Engineer: The target is a LuxR-type response regulator from the Terrabacteria group, possibly just one domain of it.

Its sequence is: MPAQLFPDLTEREREVLALIAQGHGNQAIADQLFLSLKTVRNHVSNIFSKLQVADRAQAILRAREAGLGQGRG

The starting design, a 76-residue minibinder, is: MSEEERRKRRAIRELRRLLREVEKFKDRMSPRQRRVFRRAKKRVAELVRKNGSLQDLEDALEFLQNFLAKLRRQNQ

Predicted structure:
Amino acid sequence: MPAQLFPDLTEREREVLALIAQGHGNQAIADQLFLSLKTVRNHVSNIFSKLQVADRAQAILRAREAGLGQGRG
Amino acid sequence: MSEEERRKRRAIRELRRLLREVEKFKDRMSPRQRRVFRRAKKRVAELVRKNGSLQDLEDALEFLQNFLAKLRRQNQ
């Protein structure tokens, strides 16, 4: 993910958001990034707060509108 | 030696121990679990080789602890 997208996110949070935008659930993200499920849940919560979204569907929409998942436009 | 360096060395020793424990379940893993374990071994080797951050080492520790716990529950 280009660093200029969502500049308030940490590098790890950008990795997690990219996987969210690809439709991965939290356990798949944990396995892919070698993080505990607890840590993934914490990252997801922080991402939602920083994006000012209420749920996963809104986060996916925001990420895809920004070009993640090759819907870049 | 700094406290952070001591913590890193302890984390690496524990990671190696966890990898040996998980290896004992090799024949009782699903194909997905085997792929994840293979990648985890590569990740740990990379962290050691590149002097990975304490946070990355601790993340890998927690991941492997949970991975091992799941294998143990599945084999009860």

What does the site look like?

Analyst: It centres on a target loop, Phe34, Leu35 and Ser36, flanked by helical residues including Ala30, Asp31, Gln32, Leu37 and Thr39, with Arg12 nearby. The binder faces it with helices 2 and 3. All structures and binding outcomes here are computed, not measured. Each variant is compared with the baseline, the best design up to that point.

Engineer: How does Asp56His, in binder helix 3, fare against the starting design?

Analyst: It is predicted to fare far worse. The aspartate only grazes target Arg12, yet with histidine there is no reliable bound structure. A negative charge near that arginine may matter even without close contact.

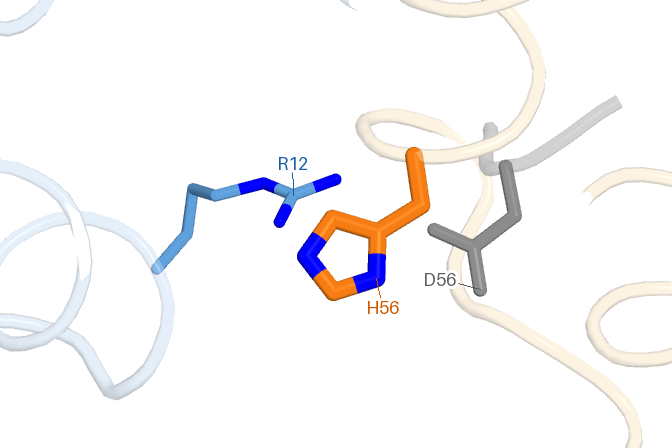
Asp56His near target Arg12, with the old side chain in gray, the new one in orange and the target's residues in blue. In every panel, a dashed line is a polar contact in that particular model; a bond that most other predictions lack is treated as absent in the text.

Engineer: Would Asp59His, a turn further along, help or hurt?

Analyst: It is expected to hurt badly. Binder Asp59 rests against target Leu35, whereas the variant cannot be placed with confidence. The ring may be too bulky, or the lost charge may be needed.

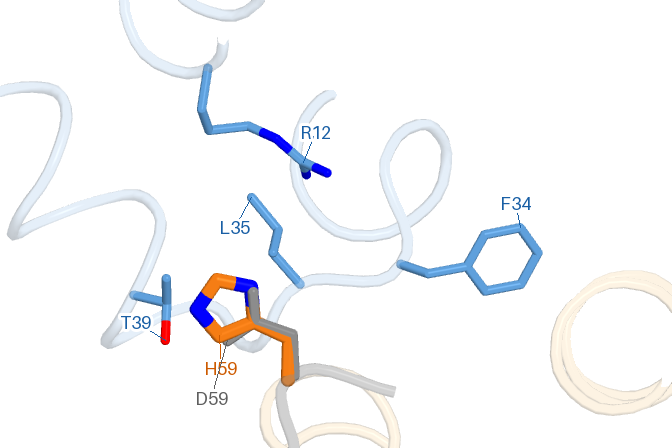
Asp59His with target Arg12, Phe34, Leu35 and Thr39.

Engineer: Is the Phe63Leu variant, also in helix 3, predicted to be the better binder?

Analyst: No, predicted worse. Phenylalanine spans target Ala30, Asp31, Phe34 and Leu35, while leucine reaches only Phe34 and Leu35. The binder shifts: its Leu64 meets target Phe34, but its Arg39 leaves that ring, and its Arg32 and Val36 lose target Asp31. The broad aromatic side chain seems to help set the binder's position.

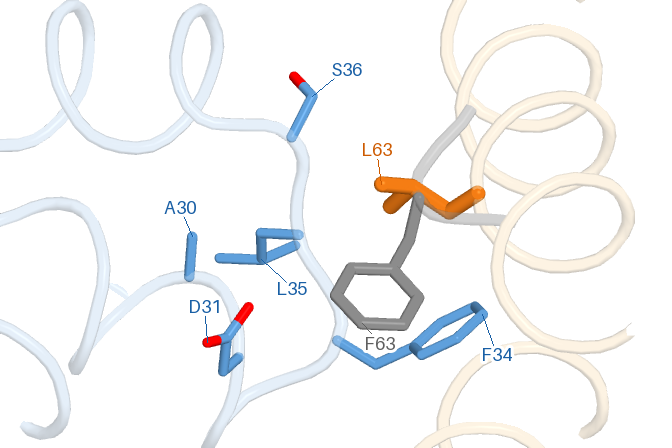
Phe63Leu with target Ala30, Asp31, Phe34, Leu35 and Ser36.

Engineer: Is the interaction likely to be reinforced by Val36Lys with Ala40Phe, in helix 2?

Analyst: No, it is predicted to be undermined. Binder Val36 lies against target Asp31, and binder Ala40 against target Phe34. With both enlarged, no dependable complex emerges. Crowding is plausible, but neither substitution can be blamed alone.

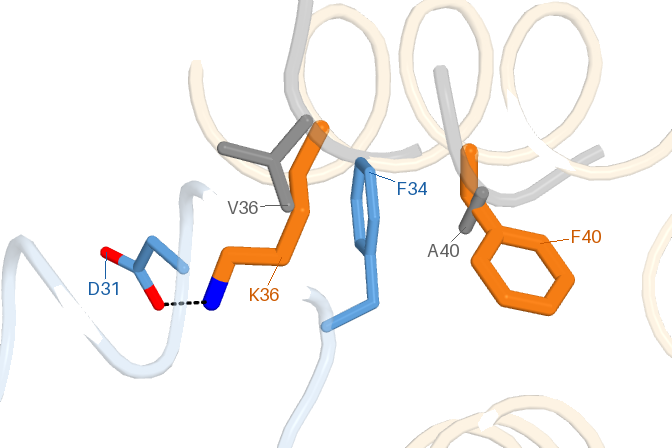
Val36Lys and Ala40Phe with target Asp31 and Phe34.

Engineer: Can Arg39Leu, in the same helix, be regarded as beneficial?

Analyst: No, it is modelled as highly detrimental. The arginine lies along target Phe34, and with leucine the binder's placement becomes uncertain. A shorter, branched side chain may cover that ring less well, despite being hydrophobic.

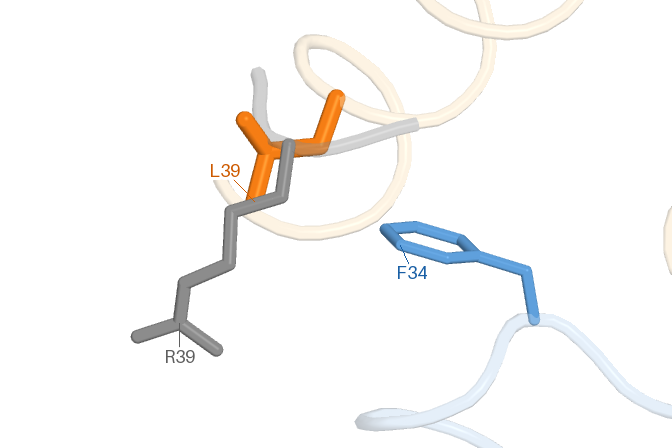
Arg39Leu with target Phe34.

Engineer: Characterise the binding outcome of Arg32Val, earlier in helix 2.

Analyst: Predicted binding is severely impaired. Binder Arg32 forms a salt bridge with target Asp31. Valine offers that carboxylate neither charge nor a hydrogen bond, which may be why no convincing complex appears. The starting design remains the baseline.

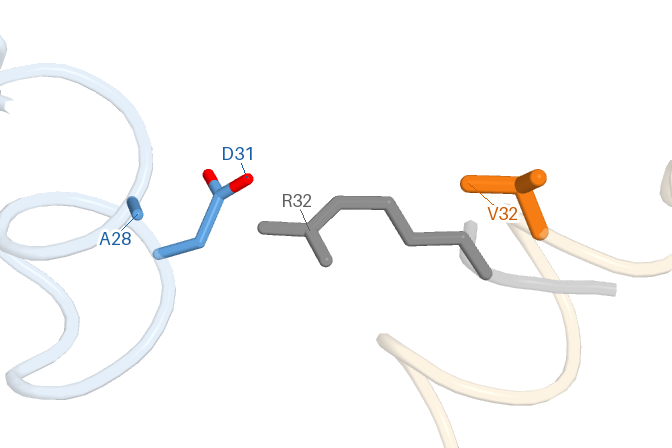
Arg32Val with target Ala28 and Asp31.

Engineer: How does Ala60Leu, in helix 3, fare against the baseline?

Analyst: It fares better in the prediction and is carried forward. Alanine scarcely reaches target Phe34, while leucine sits against it, probably filling spare room. Binder Arg39 gains a hydrogen bond to the backbone of target Asp31, and binder Asp59 a salt bridge to target Arg12. In exchange, binder Glu62 loses its hydrogen bond to target Ser36, and binder Phe63 its contact with target Ala30.

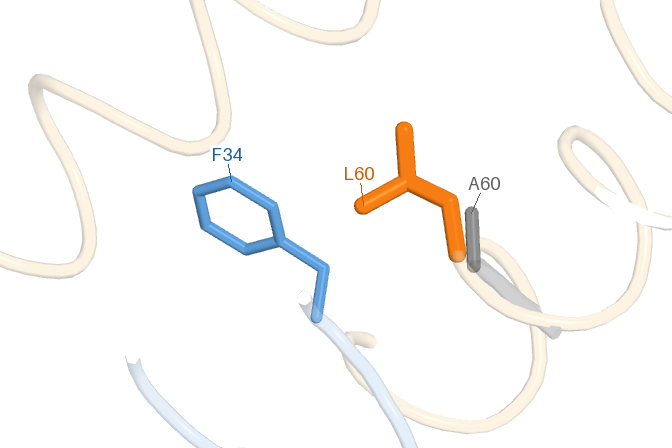
Ala60Leu with target Phe34.

Engineer: Would Arg32Phe help or hurt this new baseline?

Analyst: It is predicted to hurt greatly. Phenylalanine still touches target Asp31, but the salt bridge is gone. Nonpolar contact appears to be a poor replacement for a polar partner to that charge.

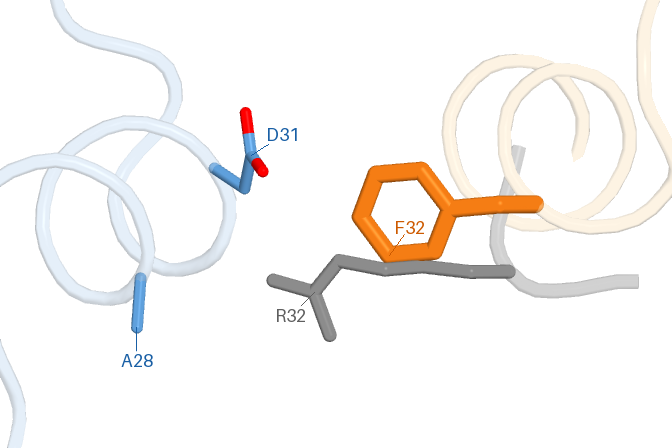
Arg32Phe with target Ala28 and Asp31.

Engineer: Is the Asp59Ser variant predicted to be the better binder?

Analyst: No, predicted far worse. Binder Asp59 now pairs with target Arg12 as well as touching target Leu35, and the serine variant has no trustworthy placement. Since small serine and larger histidine both do badly, lost charge is a likelier explanation than bulk alone.

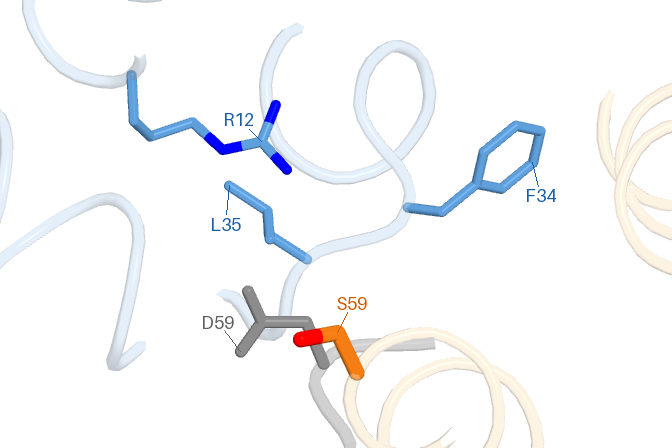
Asp59Ser with target Arg12, Phe34 and Leu35.

Engineer: Is Asp56Glu likely to reinforce the interaction?

Analyst: No, it is expected to weaken it. In this baseline, binder Asp56 has a salt bridge to target Arg12, while glutamate makes no lasting target contact. The charge is the same, so the extra methylene presumably puts the carboxylate out of position.

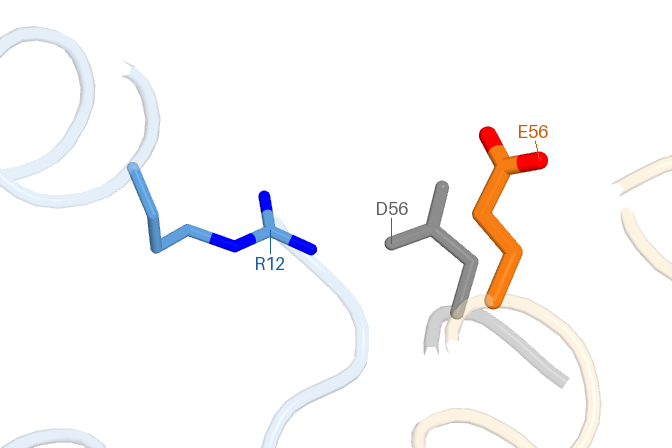
Asp56Glu with target Arg12.

Engineer: Can Phe63Val be regarded as beneficial for engaging the target?

Analyst: No, it is computed to be very detrimental. The baseline's ring covers target Asp31, Phe34 and Leu35, and with valine the binder finds no clear position. As with leucine, a smaller aliphatic group probably cannot span this surface.

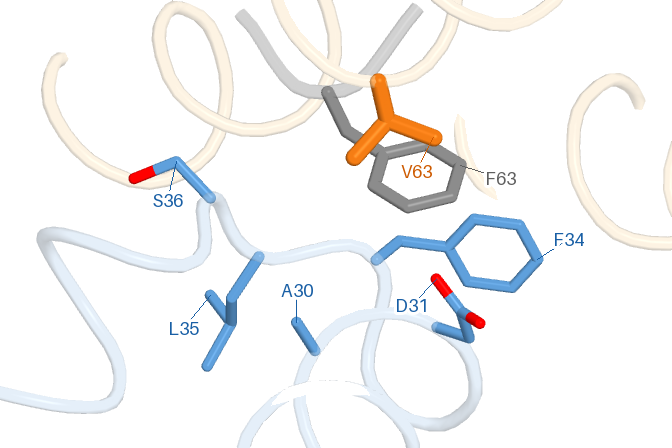
Phe63Val with target Ala30, Asp31, Phe34, Leu35 and Ser36.

Engineer: Characterise the outcome of Phe63His.

Analyst: Modelled binding is impaired. Histidine keeps the contacts with target Asp31, Phe34 and Leu35 and adds a hydrogen bond to Asp31, but binder Asp59 loses its salt bridge to target Arg12. A flat ring alone seems insufficient, and phenylalanine's size and hydrophobicity may both count.

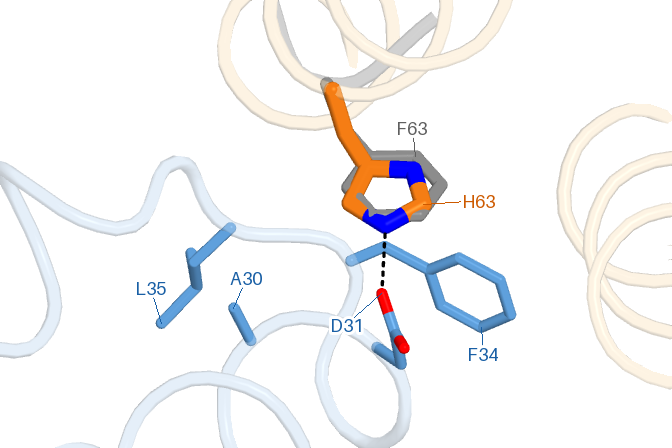
Phe63His with target Ala30, Asp31, Phe34 and Leu35.

Engineer: How does Lys42Glu with Arg43Tyr, both in helix 2, fare?

Analyst: It is predicted to fare better, and both join Leu60 in the baseline. Binder position 42 has no persistent target contact before or after, while position 43 meets target Phe34 either way. Tyrosine may suit that ring better. Less positive charge may also help, since binder Arg43 lies close to target Arg12 in the starting design. The contacts don't settle which substitution is responsible.

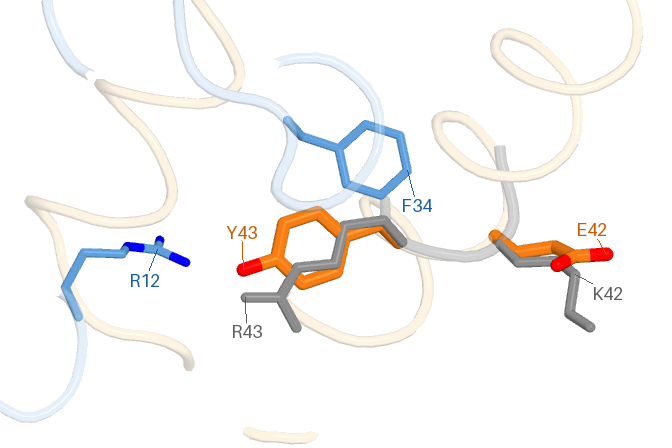
Arg43Tyr and Lys42Glu with target Arg12 and Phe34.

Engineer: Would Phe63Met help or hurt?

Analyst: It would hurt, by the prediction. Methionine retains target Phe34 and Leu35 but loses target Asp31. Like the other replacements here, it suggests a need for a side chain that is both broad and hydrophobic.

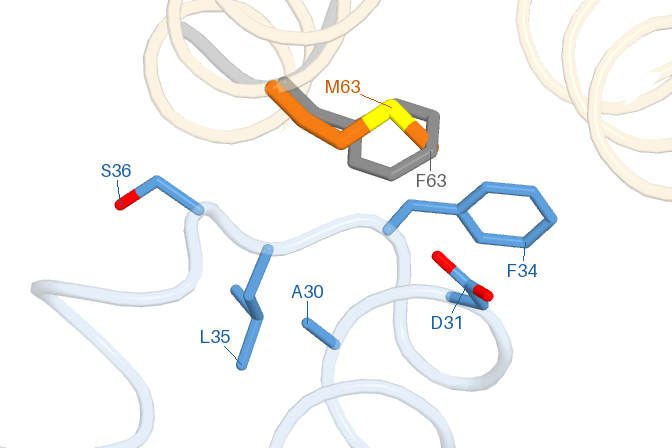
Phe63Met with target Ala30, Asp31, Phe34, Leu35 and Ser36.

Engineer: Is the Asn66Glu variant, in helix 3, predicted to be the better binder?

Analyst: Yes, predicted better, and it becomes the baseline. Asparagine just brushes target Ser36. Glutamate lies against target Ser36 and Leu37 and hydrogen-bonds to the Leu37 backbone, probably because its greater length brings an acceptor within reach of the amide NH. Binder Glu62 also trades its packing against target Ser36 for a hydrogen bond to target Thr39.

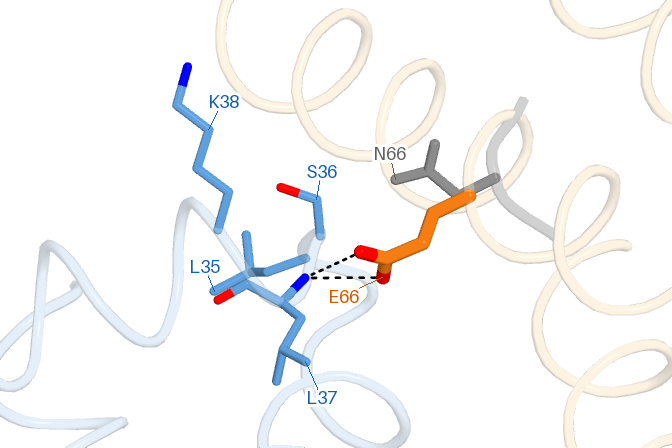
Asn66Glu with target Leu35, Ser36, Leu37 and Lys38.

Engineer: Is the interaction likely to be reinforced by Arg39Val?

Analyst: No, it is predicted to be undermined. Here the arginine touches target Phe34 and hydrogen-bonds to the backbone of target Gln32. Valine keeps only the ring contact. Together with Arg39Leu, this suggests that the position benefits from length and a polar tip.

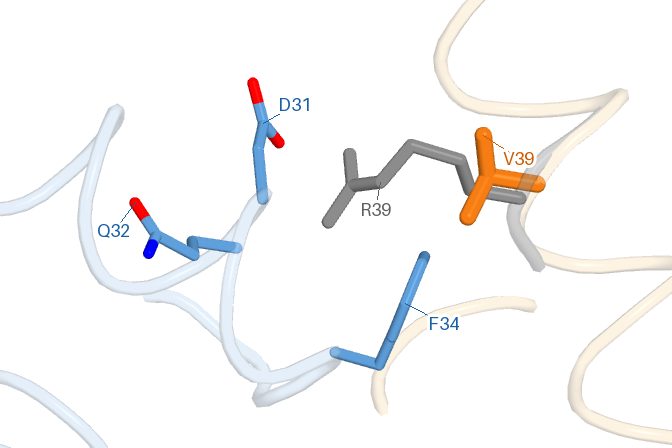
Arg39Val with target Asp31, Gln32 and Phe34.

Engineer: Can Arg32Tyr, together with the reversion Tyr43Arg, be regarded as beneficial?

Analyst: No, the pair makes little predicted difference, so the baseline stays. Binder Tyr32 replaces the salt bridge to target Asp31 with a hydrogen bond and packing, and binder position 43 still meets target Phe34. The hydroxyl may supply what Arg32Phe lacks, though the two substitutions could also offset each other.

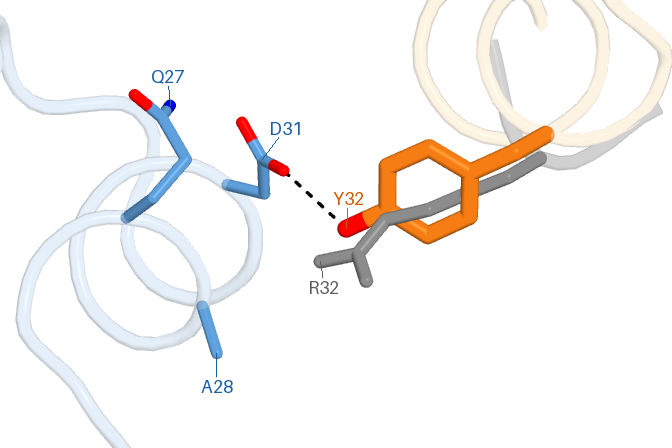
Arg32Tyr with target Gln27, Ala28 and Asp31.

Engineer: Characterise the binding outcome of Arg32His alone.

Analyst: Computed binding is about unchanged, and arginine is kept. Histidine hydrogen-bonds to target Asp31 in place of the salt bridge. A hydrogen-bond donor therefore seems sufficient, which fits the poor results for valine and phenylalanine, although those come from earlier baselines.

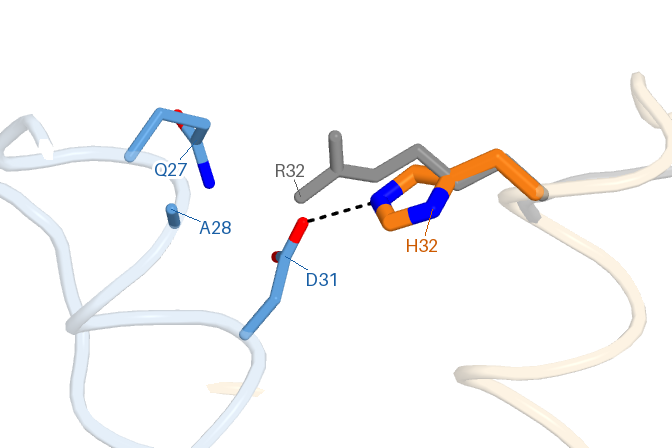
Arg32His with target Gln27, Ala28 and Asp31.

Engineer: How does Leu60Trp fare against the baseline?

Analyst: Far worse, as predicted binding goes, so leucine stays. Leucine fits against target Phe34, whereas tryptophan leaves the bound arrangement unresolved. The space that alanine seems to underfill is probably too tight for an indole ring.

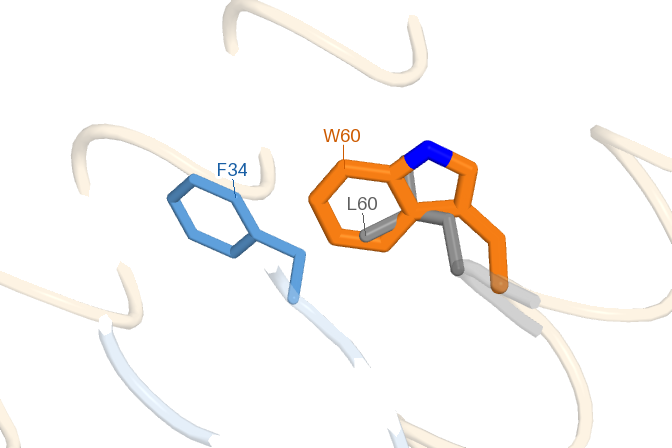
Leu60Trp with target Phe34.

Engineer: Which design is best overall?

Analyst: The one carrying Lys42Glu, Arg43Tyr, Ala60Leu and Asn66Glu. It is predicted to bind far better than the start, with a confidently modelled interface.

Its sequence is: MSEEERRKRRAIRELRRLLREVEKFKDRMSPRQRRVFRRAKEYVAELVRKNGSLQDLEDLLEFLQEFLAKLRRQNQ

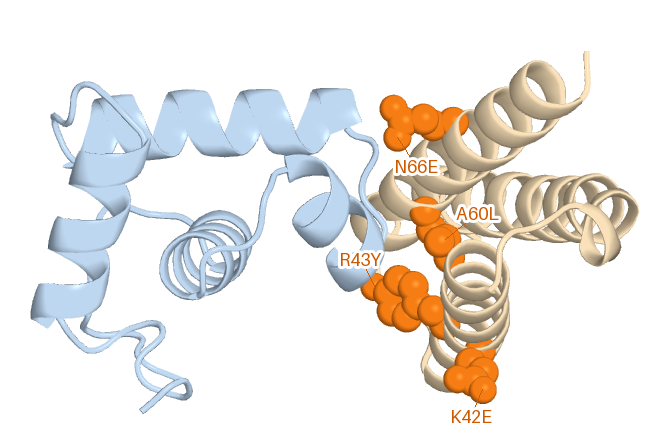
The whole final complex, with the target in pale blue, the binder in pale orange and the side chains that differ from the start as orange spheres.

Engineer: So what does this target want from a binder?

Analyst: The predictions favor close packing around target Phe34, supplied by binder Arg39, Ala40, Tyr43, Leu60 and Phe63. Phenylalanine does best of the residues tried at 63, where it also covers target Ala30, Asp31 and Leu35. Position 60 suits a medium-sized hydrophobic side chain, and 39 suits arginine, which can reach the target backbone. The case for Tyr43 is less certain, because it never changes alone.

Around that core, they favor well-placed polar groups. Binder Asp56 and Asp59 pair with target Arg12, and a salt bridge or hydrogen bond from binder position 32 holds target Asp31, which binder Val36 also touches. Binder Glu66 reaches the backbone of target Leu37. In the final model, binder Glu62 also hydrogen-bonds to target Ser36 and Thr39, and binder Lys70 to target Gln27, though no variant tests either.

On the binder, the predictions argue against nonpolar residues at 32, shorter aliphatic ones at 39, giving up phenylalanine at 63, tryptophan at 60, and lysine at 36 combined with phenylalanine at 40. They also favor leaving both aspartates facing target Arg12, since even glutamate is a poorer fit at 56.